The target is a thioredoxin family protein, or possibly one domain of it.

Target sequence: MNVGIVFFGASWCRPCKAAWPLTQRMAEEFGVALDYVDVEYGDNRANDVTAIPTVRAYDEHGDMVAEIRGNVSQGQLDAFFGELS

Starting nanobody, numbered sequentially along the chain: QVQLVESGGGLVQAGGSLRLSCAASESISSFRAVGWFRQAPGPEREFVATIFLSDGSTYYRNSVKGRFTISRDNAKNTVYLQMNNMKPEDTAVYYCAAIRLSRYNPDMFDIYWGQGTQVTVSS

Predicted starting complex, target first:
Amino acid sequence: MNVGIVFFGASWCRPCKAAWPLTQRMAEEFGVALDYVDVEYGDNRANDVTAIPTVRAYDEHGDMVAEIRGNVSQGQLDAFFGELS
Amino acid sequence: QVQLVESGGGLVQAGGSLRLSCAASESISSFRAVGWFRQAPGPEREFVATIFLSDGSTYYRNSVKGRFTISRDNAKNTVYLQMNNMKPEDTAVYYCAAIRLSRYNPDMFDIYWGQGTQVTVSS
Repeated sequence: MNVGIVFFGASWCRPCKAAWPLTQRMAEEFGVALDYVDVEYGDNRANDVTAIPTVRAYDEHGDMVAEIRGNVSQGQLDAFFGELS
Repeated sequence: QVQLVESGGGLVQAGGSLRLSCAASESISSFRAVGWFRQAPGPEREFVATIFLSDGSTYYRNSVKGRFTISRDNAKNTVYLQMNNMKPEDTAVYYCAAIRLSRYNPDMFDIYWGQGTQVTVSS
């Protein structure tokens, strides 16, 4: 499955700052594209985000196929990326 | 479930004023911050103004500084955006959003969005 990953956060969000480098490492290890989206700046993908940090995977059609809504830990990332394989 | 309802939008001439209201279904003192965002046709949603409820500090997008003022009324559970000297580029759907630390998980923040109110500034 060809997927792109988006991490949703904000510059003042300490849990986001902790989770971002973990998400980067996982995306690199799985060889998938990763974007950072600040929910306070205009990106349409953030319009329905109801928690931060949030991590989503989108398929080649733009459909969301996996999500971590808040509480982005290493264990959550392991499960999330495991679902993509 | 937190509900936010925006009101006060409408049509205004350039140079005019409007005041938007964001009424919350819960005490606004329970939120870390309440903010206003706007989305014009085509462009992405953009930040306008935020008030942090712990200390009352406020932050504004540069293009609205000196023209817009965010304020609160805790007794009415309402946050306001006073918009003065309005310009055609202020035309957008305006949304309020409230954010607070999750009651279920201290490592995340919940974000609640209103449904939006249309503001149109004619030249």

Every structure and every effect on binding described here is computed, and none is measured.

## Step 1: Ala33 and Phe109

Is there any binding benefit from proline in place of the binder's Ala33 and tyrosine in place of its Phe109? Yes, a predicted benefit, and both changes are kept. In CDR1, Pro33 rests against the target's Trp12, where alanine had no lasting contact. In CDR3, Tyr109 retains phenylalanine's packing with the target's Trp12, Cys13 and Pro15 and its backbone hydrogen bond to Ile52, and now presses against Ile52 too. Either closer fit could be responsible.

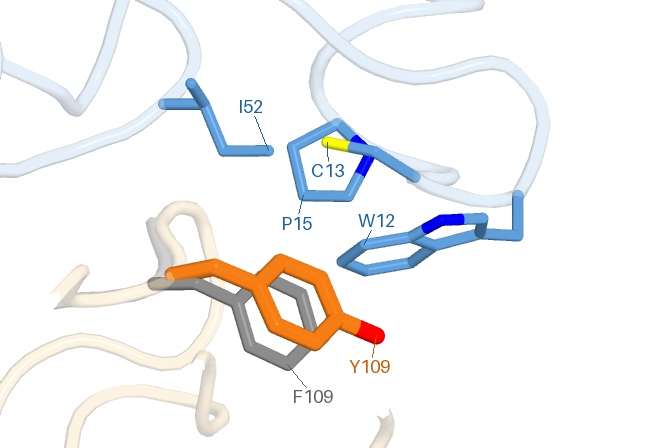
Tyrosine in place of Phe109 beside Trp12, Cys13, Pro15 and Ile52, with the old side chain gray, the new one orange and target residues blue. The close-ups each come from a single predicted structure, whose polar contacts are dashed; a bond that most other predictions lack is treated as absent in the text.

## Step 2: Arg32

Is binding lost with lysine in place of Arg32? No, a large gain is predicted, and lysine carries forward. Both positively charged side chains lie against the target's Trp12. The slimmer lysine may suit that ring better, though the contacts alone do not explain the gain.

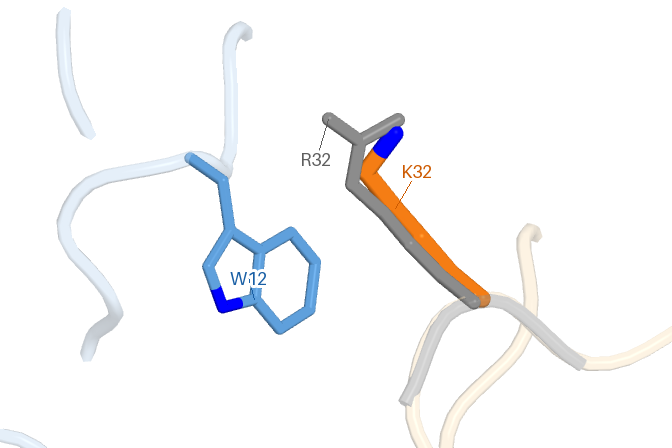
Lysine in place of Arg32, by the target's Trp12.

## Step 3: Pro33 and Tyr109

Might methionine in place of Pro33, with arginine in place of Tyr109, make this a weaker binder? Yes, much weaker in the prediction, with no reliable bound structure. Two rings that met the target's Trp12 give way to flexible chains, one of them charged, which may fit this largely nonpolar patch poorly.

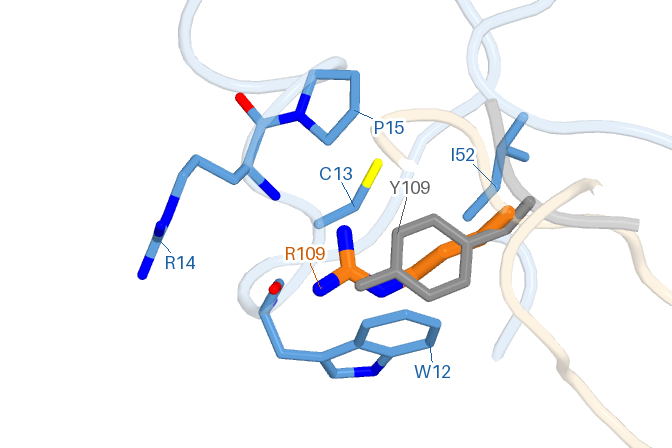
Arginine in place of Tyr109, overlaid on the earlier pose near the target's Trp12, Cys13, Arg14, Pro15 and Ile52.

## Step 4: Ser102

How would binding shift with asparagine in place of Ser102? It is predicted to strengthen, so Asn102 joins the best design so far. Neither residue keeps contact with the target, and the salt bridge from the binder's Asp110 to the target's Arg69 disappears. The contacts offer no explanation, though an effect on CDR3's shape is possible.

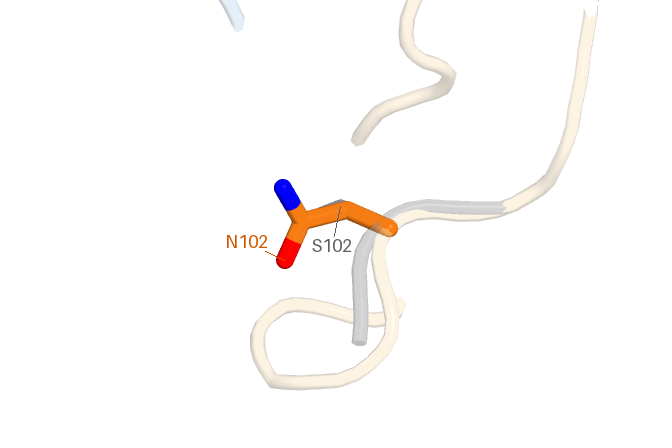
Asparagine in place of Ser102, with no target residue close enough to draw.

## Step 5: Ser30

Does threonine in place of Ser30 bring any benefit? No benefit and no harm are predicted, so serine stays. Neither side chain at this CDR1 position settles against the target, and the extra methyl group presumably has nothing to meet.

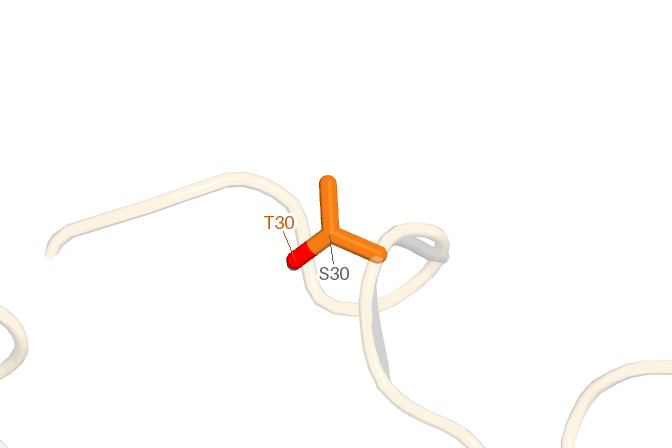
Threonine in place of Ser30, with no target residue nearby.

## Step 6: Leu53 and Ile99

Is binding lost with methionine in place of Leu53 and phenylalanine in place of Ile99? No, predicted binding is preserved, but neither change is adopted. Position 53, in CDR2, stays clear of the target. In CDR3, Phe99 extends isoleucine's contact with the target's Trp12 to Val39 and Ile52. However, the binder's Ile111 leaves Val39 and its Arg45 loses hydrogen bonds, so gains and losses may cancel.

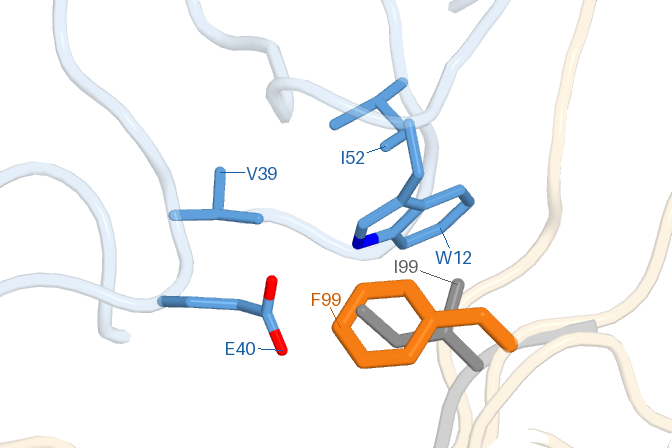
Phenylalanine in place of Ile99, among the target's Trp12, Val39, Glu40 and Ile52.

## Step 7: Ile111

Would alanine in place of Ile111 make a weaker binder? Yes, a far weaker one by prediction, and its placement on the target becomes uncertain. This CDR3 isoleucine nestles among the target's Val39, Val49, Thr50 and Ala51, forming a backbone hydrogen bond with Thr50. A lone methyl group probably cannot fill that space.

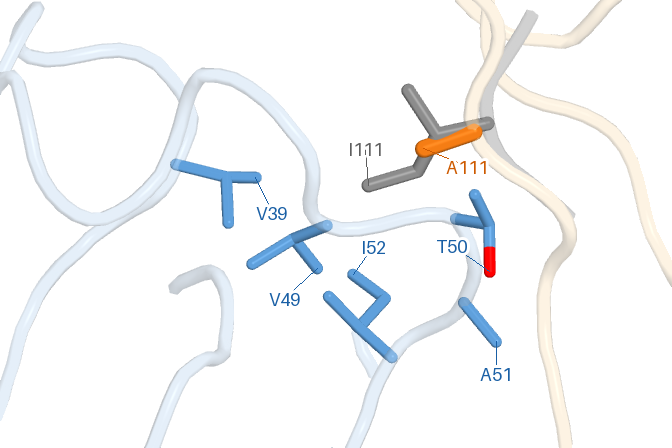
Alanine in place of Ile111, near the target's Val39, Val49, Thr50, Ala51 and Ile52.

## Step 8: Ser54 and Ile99

How would binding respond to alanine in place of Ser54 and phenylalanine in place of Ile99? It is expected to hold about level, and neither change is kept. Position 54, in CDR2, has no lasting contact either way. Phe99 again reaches the target's Val39 and Ile52 while the binder's Ile111 loses Val39, apparently an even exchange.

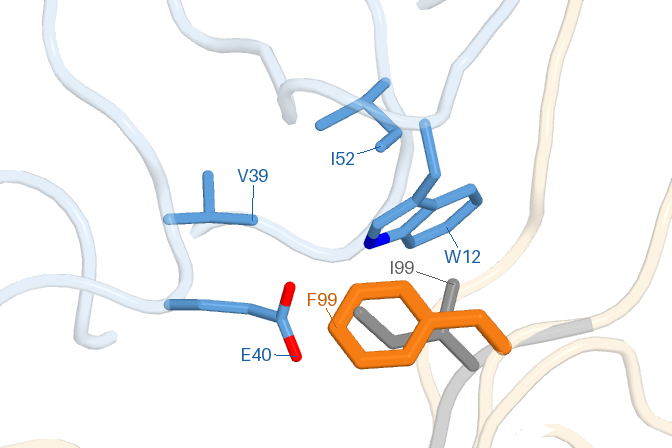
Phenylalanine in place of Ile99, beside the target's Trp12, Val39, Glu40 and Ile52.

## Step 9: Phe52

Is there any benefit from aspartate in place of the binder's Phe52? None. It is a large predicted liability. The CDR2 phenylalanine leans on the target's Trp12, and aspartate loses that contact. A short, charged side chain is probably a poor substitute for a ring beside tryptophan.

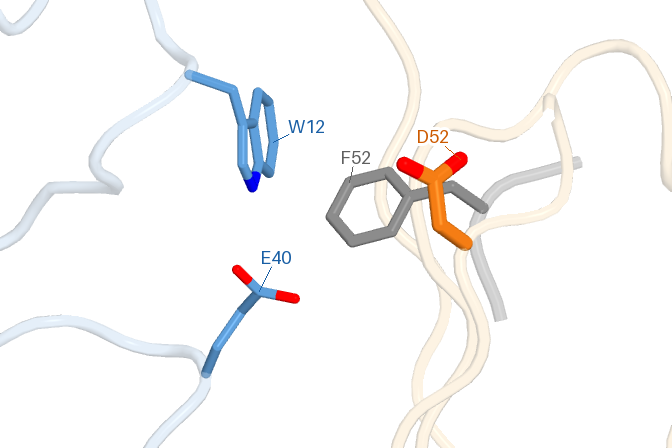
Aspartate in place of Phe52, with the target's Trp12 and Glu40.

## Step 10: Ile99 and Leu101

Is binding lost with valine in place of Ile99 and proline in place of Leu101? Yes, predicted binding declines steeply. Val99 still meets the target's Trp12, and position 101 stays out of contact. Elsewhere the packing rearranges, and the binder's Lys32 loses Trp12 while Ile111 loses the target's Val49. Proline may distort CDR3, but valine's share is unknown.

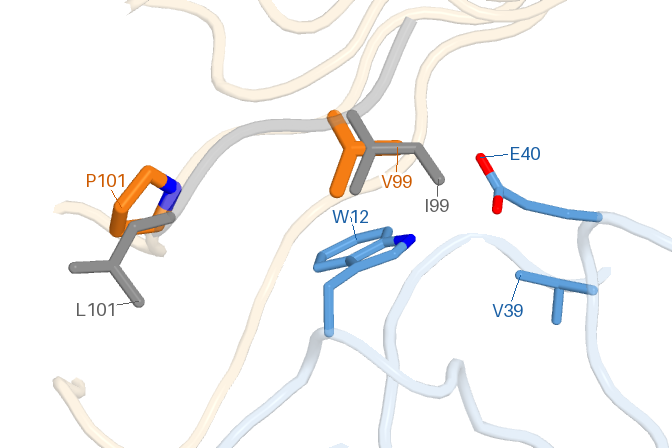
Valine in place of Ile99 and proline in place of Leu101, with the target's Trp12, Val39 and Glu40.

## Step 11: Ile99 and Arg100

Might phenylalanine in place of Ile99, with glutamine in place of Arg100, weaken the binder? It is predicted to be just about equivalent, so the best design so far stands. Phe99 spreads from the target's Trp12 to Val39, Glu40 and Ile52, while neither residue at 100 engages the target. The binder's Asp110 regains its salt bridge to Arg69, with no evident reward.

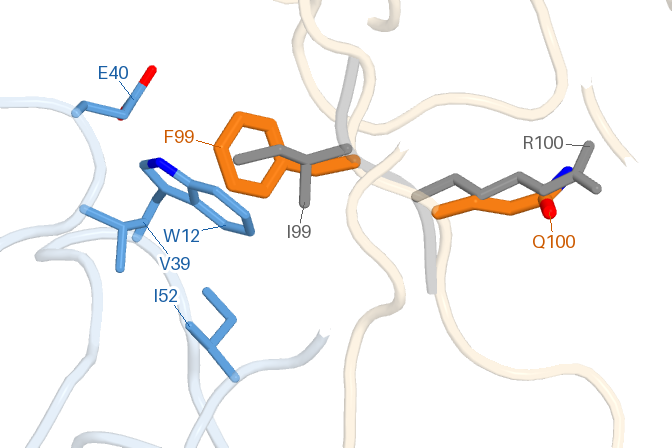
Phenylalanine in place of Ile99 and glutamine in place of Arg100, with the target's Trp12, Val39, Glu40 and Ile52.

## Step 12: Ile111

What would happen to binding with glycine in place of Ile111? It is expected to weaken greatly, and no trustworthy complex emerges. Glycine offers no side chain to the target's Val39, Val49, Thr50 and Ala51, and its flexibility may also loosen the backbone pairing with Thr50.

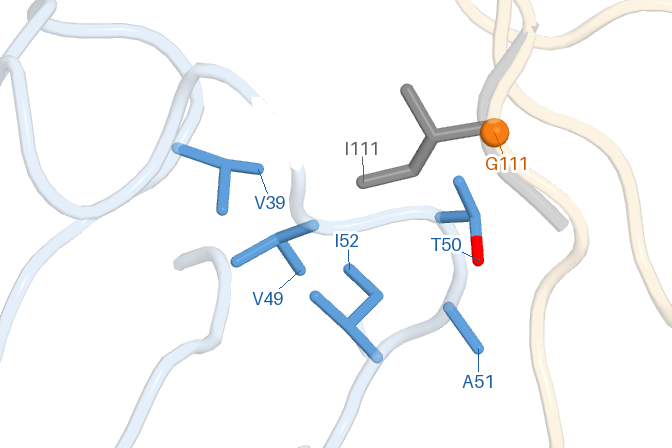
Glycine in place of Ile111, overlaid on the earlier pose by the target's Val39, Val49, Thr50, Ala51 and Ile52.

## Step 13: Ser57 and Ile99

Is anything gained from alanine in place of Ser57 and phenylalanine in place of Ile99? The prediction shows neither benefit nor harm, and both are set aside. Position 57, in CDR2, remains off the interface. Phe99 once more adds the target's Val39 and Ile52 as the binder's Ile111 gives up Val39, suggesting that a ring here mostly redistributes the packing.

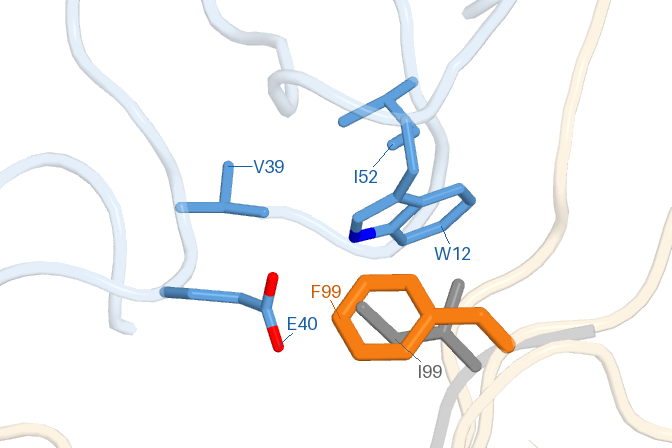
Phenylalanine in place of Ile99, near the target's Trp12, Val39, Glu40 and Ile52.

## Step 14: Lys32 and Tyr109

Is binding lost with arginine in place of Lys32 and phenylalanine in place of Tyr109? Yes, the predicted decline is large. Both positions keep their target partners, although the binder's framework Arg45 loses hydrogen bonds to the target's Asn44 and Asn47. Step 2 makes arginine a likely contributor, but phenylalanine may add to the cost.

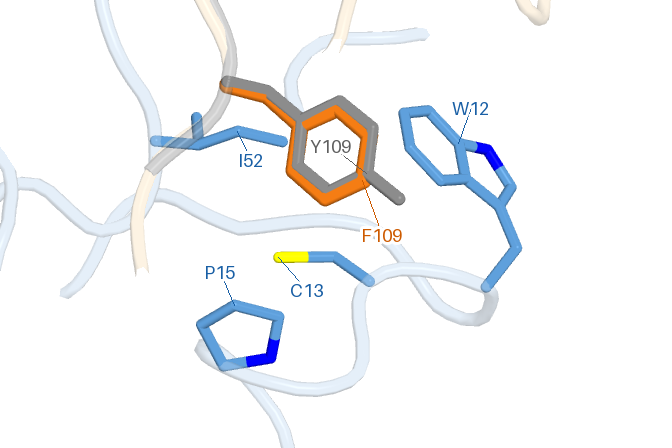
Phenylalanine in place of Tyr109, against the target's Trp12, Cys13, Pro15 and Ile52.

## Step 15: Phe52 and Tyr109

Would methionine in place of the binder's Phe52 and valine in place of Tyr109 make a weaker binder? Yes, far weaker as modelled, with no dependable binding arrangement. Both changes remove an aromatic ring from the target's Trp12, suggesting that nonpolar character alone is not enough at one or both positions.

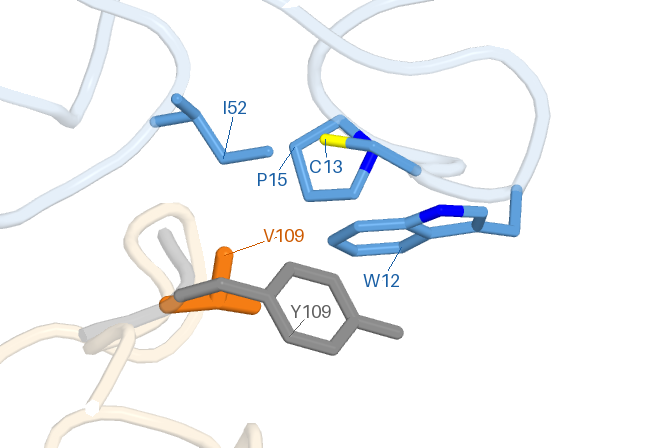
Valine in place of Tyr109, with the target's Trp12, Cys13, Pro15 and Ile52.

## Step 16: Lys32

How would binding shift with glutamine in place of Lys32? It is predicted to weaken sharply. Glutamine only grazes the target's Trp12, and the binder's Arg45 again loses its hydrogen bonds. Lysine's reach and its charge near the ring may both help, but since arginine also does poorly, shape seems to matter too.

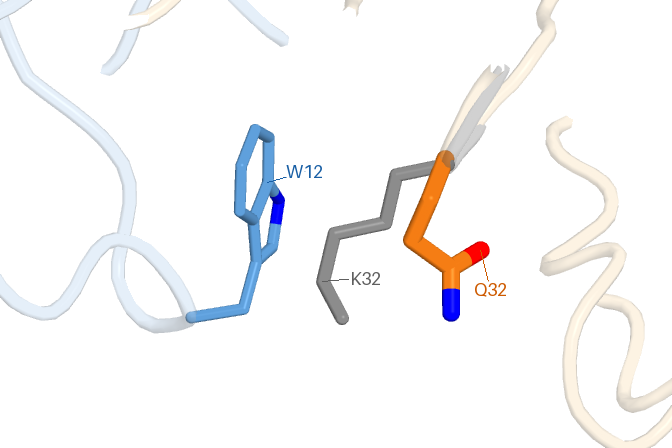
Glutamine in place of Lys32, by the target's Trp12.

## Step 17: Phe52 and Ile111

Is there any benefit from leucine in place of the binder's Phe52 and tyrosine in place of Ile111? None. The pair is a heavy predicted liability and leaves the bound position in doubt. Leucine takes a ring away from the target's Trp12, while tyrosine may crowd the space around Val39 and Val49. Either could be the cause.

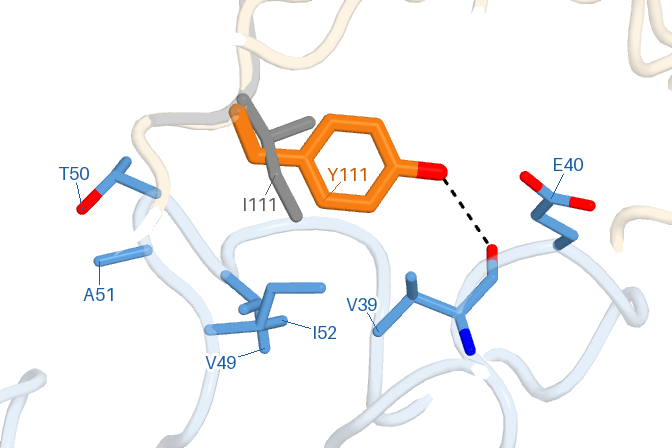
Tyrosine in place of Ile111, among the target's Val39, Glu40, Val49, Thr50, Ala51 and Ile52.

## Step 18: Lys32 and Ile111

Is binding lost with methionine in place of Lys32 and tryptophan in place of Ile111? Yes, predicted binding falls a long way, and no convincing complex forms. Methionine removes the charge beside the target's Trp12, and tryptophan may be too bulky for isoleucine's niche. Their effects cannot be separated here.

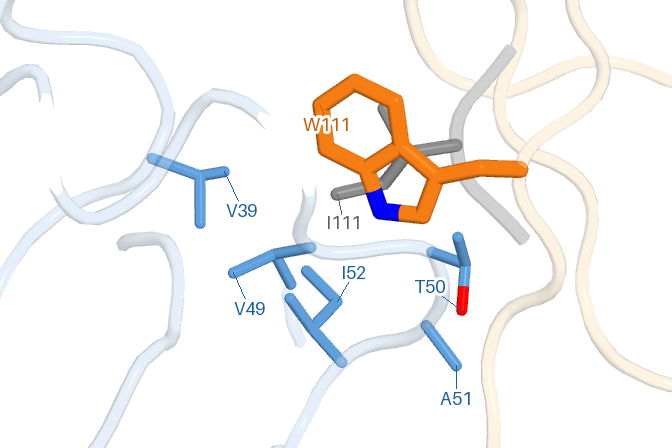
Tryptophan in place of Ile111, near the target's Val39, Val49, Thr50, Ala51 and Ile52.

## Step 19: Asp107 and Tyr109

Might serine in place of Asp107 and phenylalanine in place of Tyr109 weaken the binder? Yes, markedly so in the prediction. In CDR3, Asp107 only brushes the target's Pro15, Ile52, Pro53 and Asn71, whereas serine settles against Asn71. Phe109 keeps tyrosine's contacts, and the Asp110 salt bridge returns. These contacts do not explain the drop, which could reflect the missing hydroxyl of tyrosine or the missing charge of aspartate.

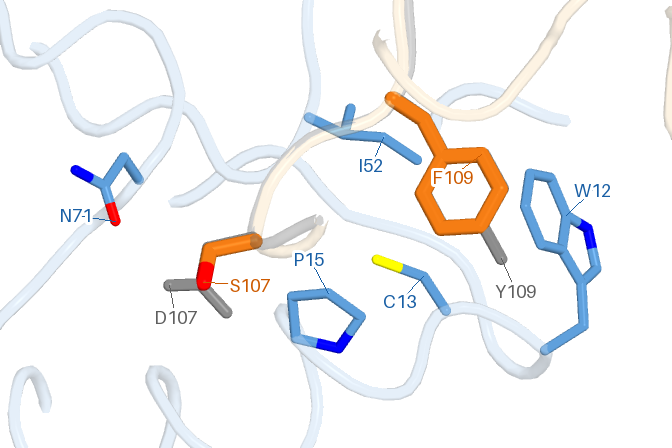
Phenylalanine in place of Tyr109 and serine in place of Asp107, with the target's Trp12, Cys13, Pro15, Ile52 and Asn71.

## What this target wants

The best design overall comes from step 4. It carries the changes to Lys32, Pro33, Asn102 and Tyr109, and is predicted to bind far better than the starting nanobody, with a confidently modelled interface.

Final sequence: QVQLVESGGGLVQAGGSLRLSCAASESISSFKPVGWFRQAPGPEREFVATIFLSDGSTYYRNSVKGRFTISRDNAKNTVYLQMNNMKPEDTAVYYCAAIRLNRYNPDMYDIYWGQGTQVTVSS

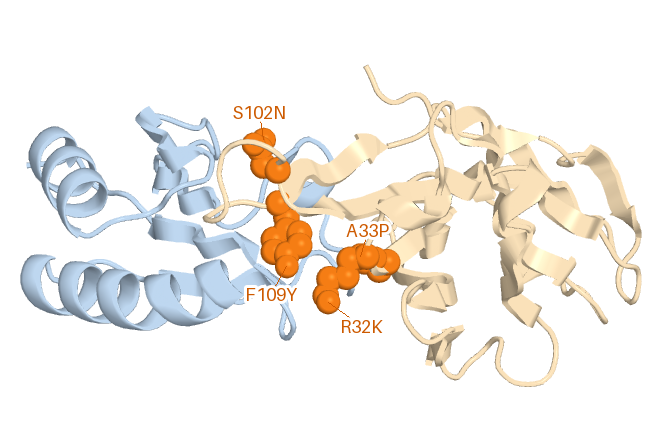
The whole final complex, with the target pale blue, the binder pale orange and the side chains that differ from the start as orange spheres.

The predictions favor surrounding the target's Trp12 with the binder's Lys32, Pro33, Phe52, Ile99 and Tyr109. Position 32 prefers lysine to arginine or glutamine, position 52 appears to want an aromatic ring, and position 99 accepts isoleucine or phenylalanine. Proline at 33 and tyrosine at 109 are favored as a pair, though neither is tested alone.

Tyr109 and Ile111 also pair their backbones with the target's Ile52 and Thr50, and position 111 seems to need a medium-sized, branched, nonpolar side chain. The binder's framework adds hydrogen bonds from Gln39 and Arg45 to the target's Asn44 and Asn47. Away from the contacts, asparagine is favored over serine at 102.

The predictions argue against shrinking Ile111 or putting aspartate at 52 and, less certainly because other changes accompany them, against large rings at 111, proline at 101 and replacing Tyr109. Wider packing at 99 and a salt bridge to the target's Arg69 bring no clear predicted gain.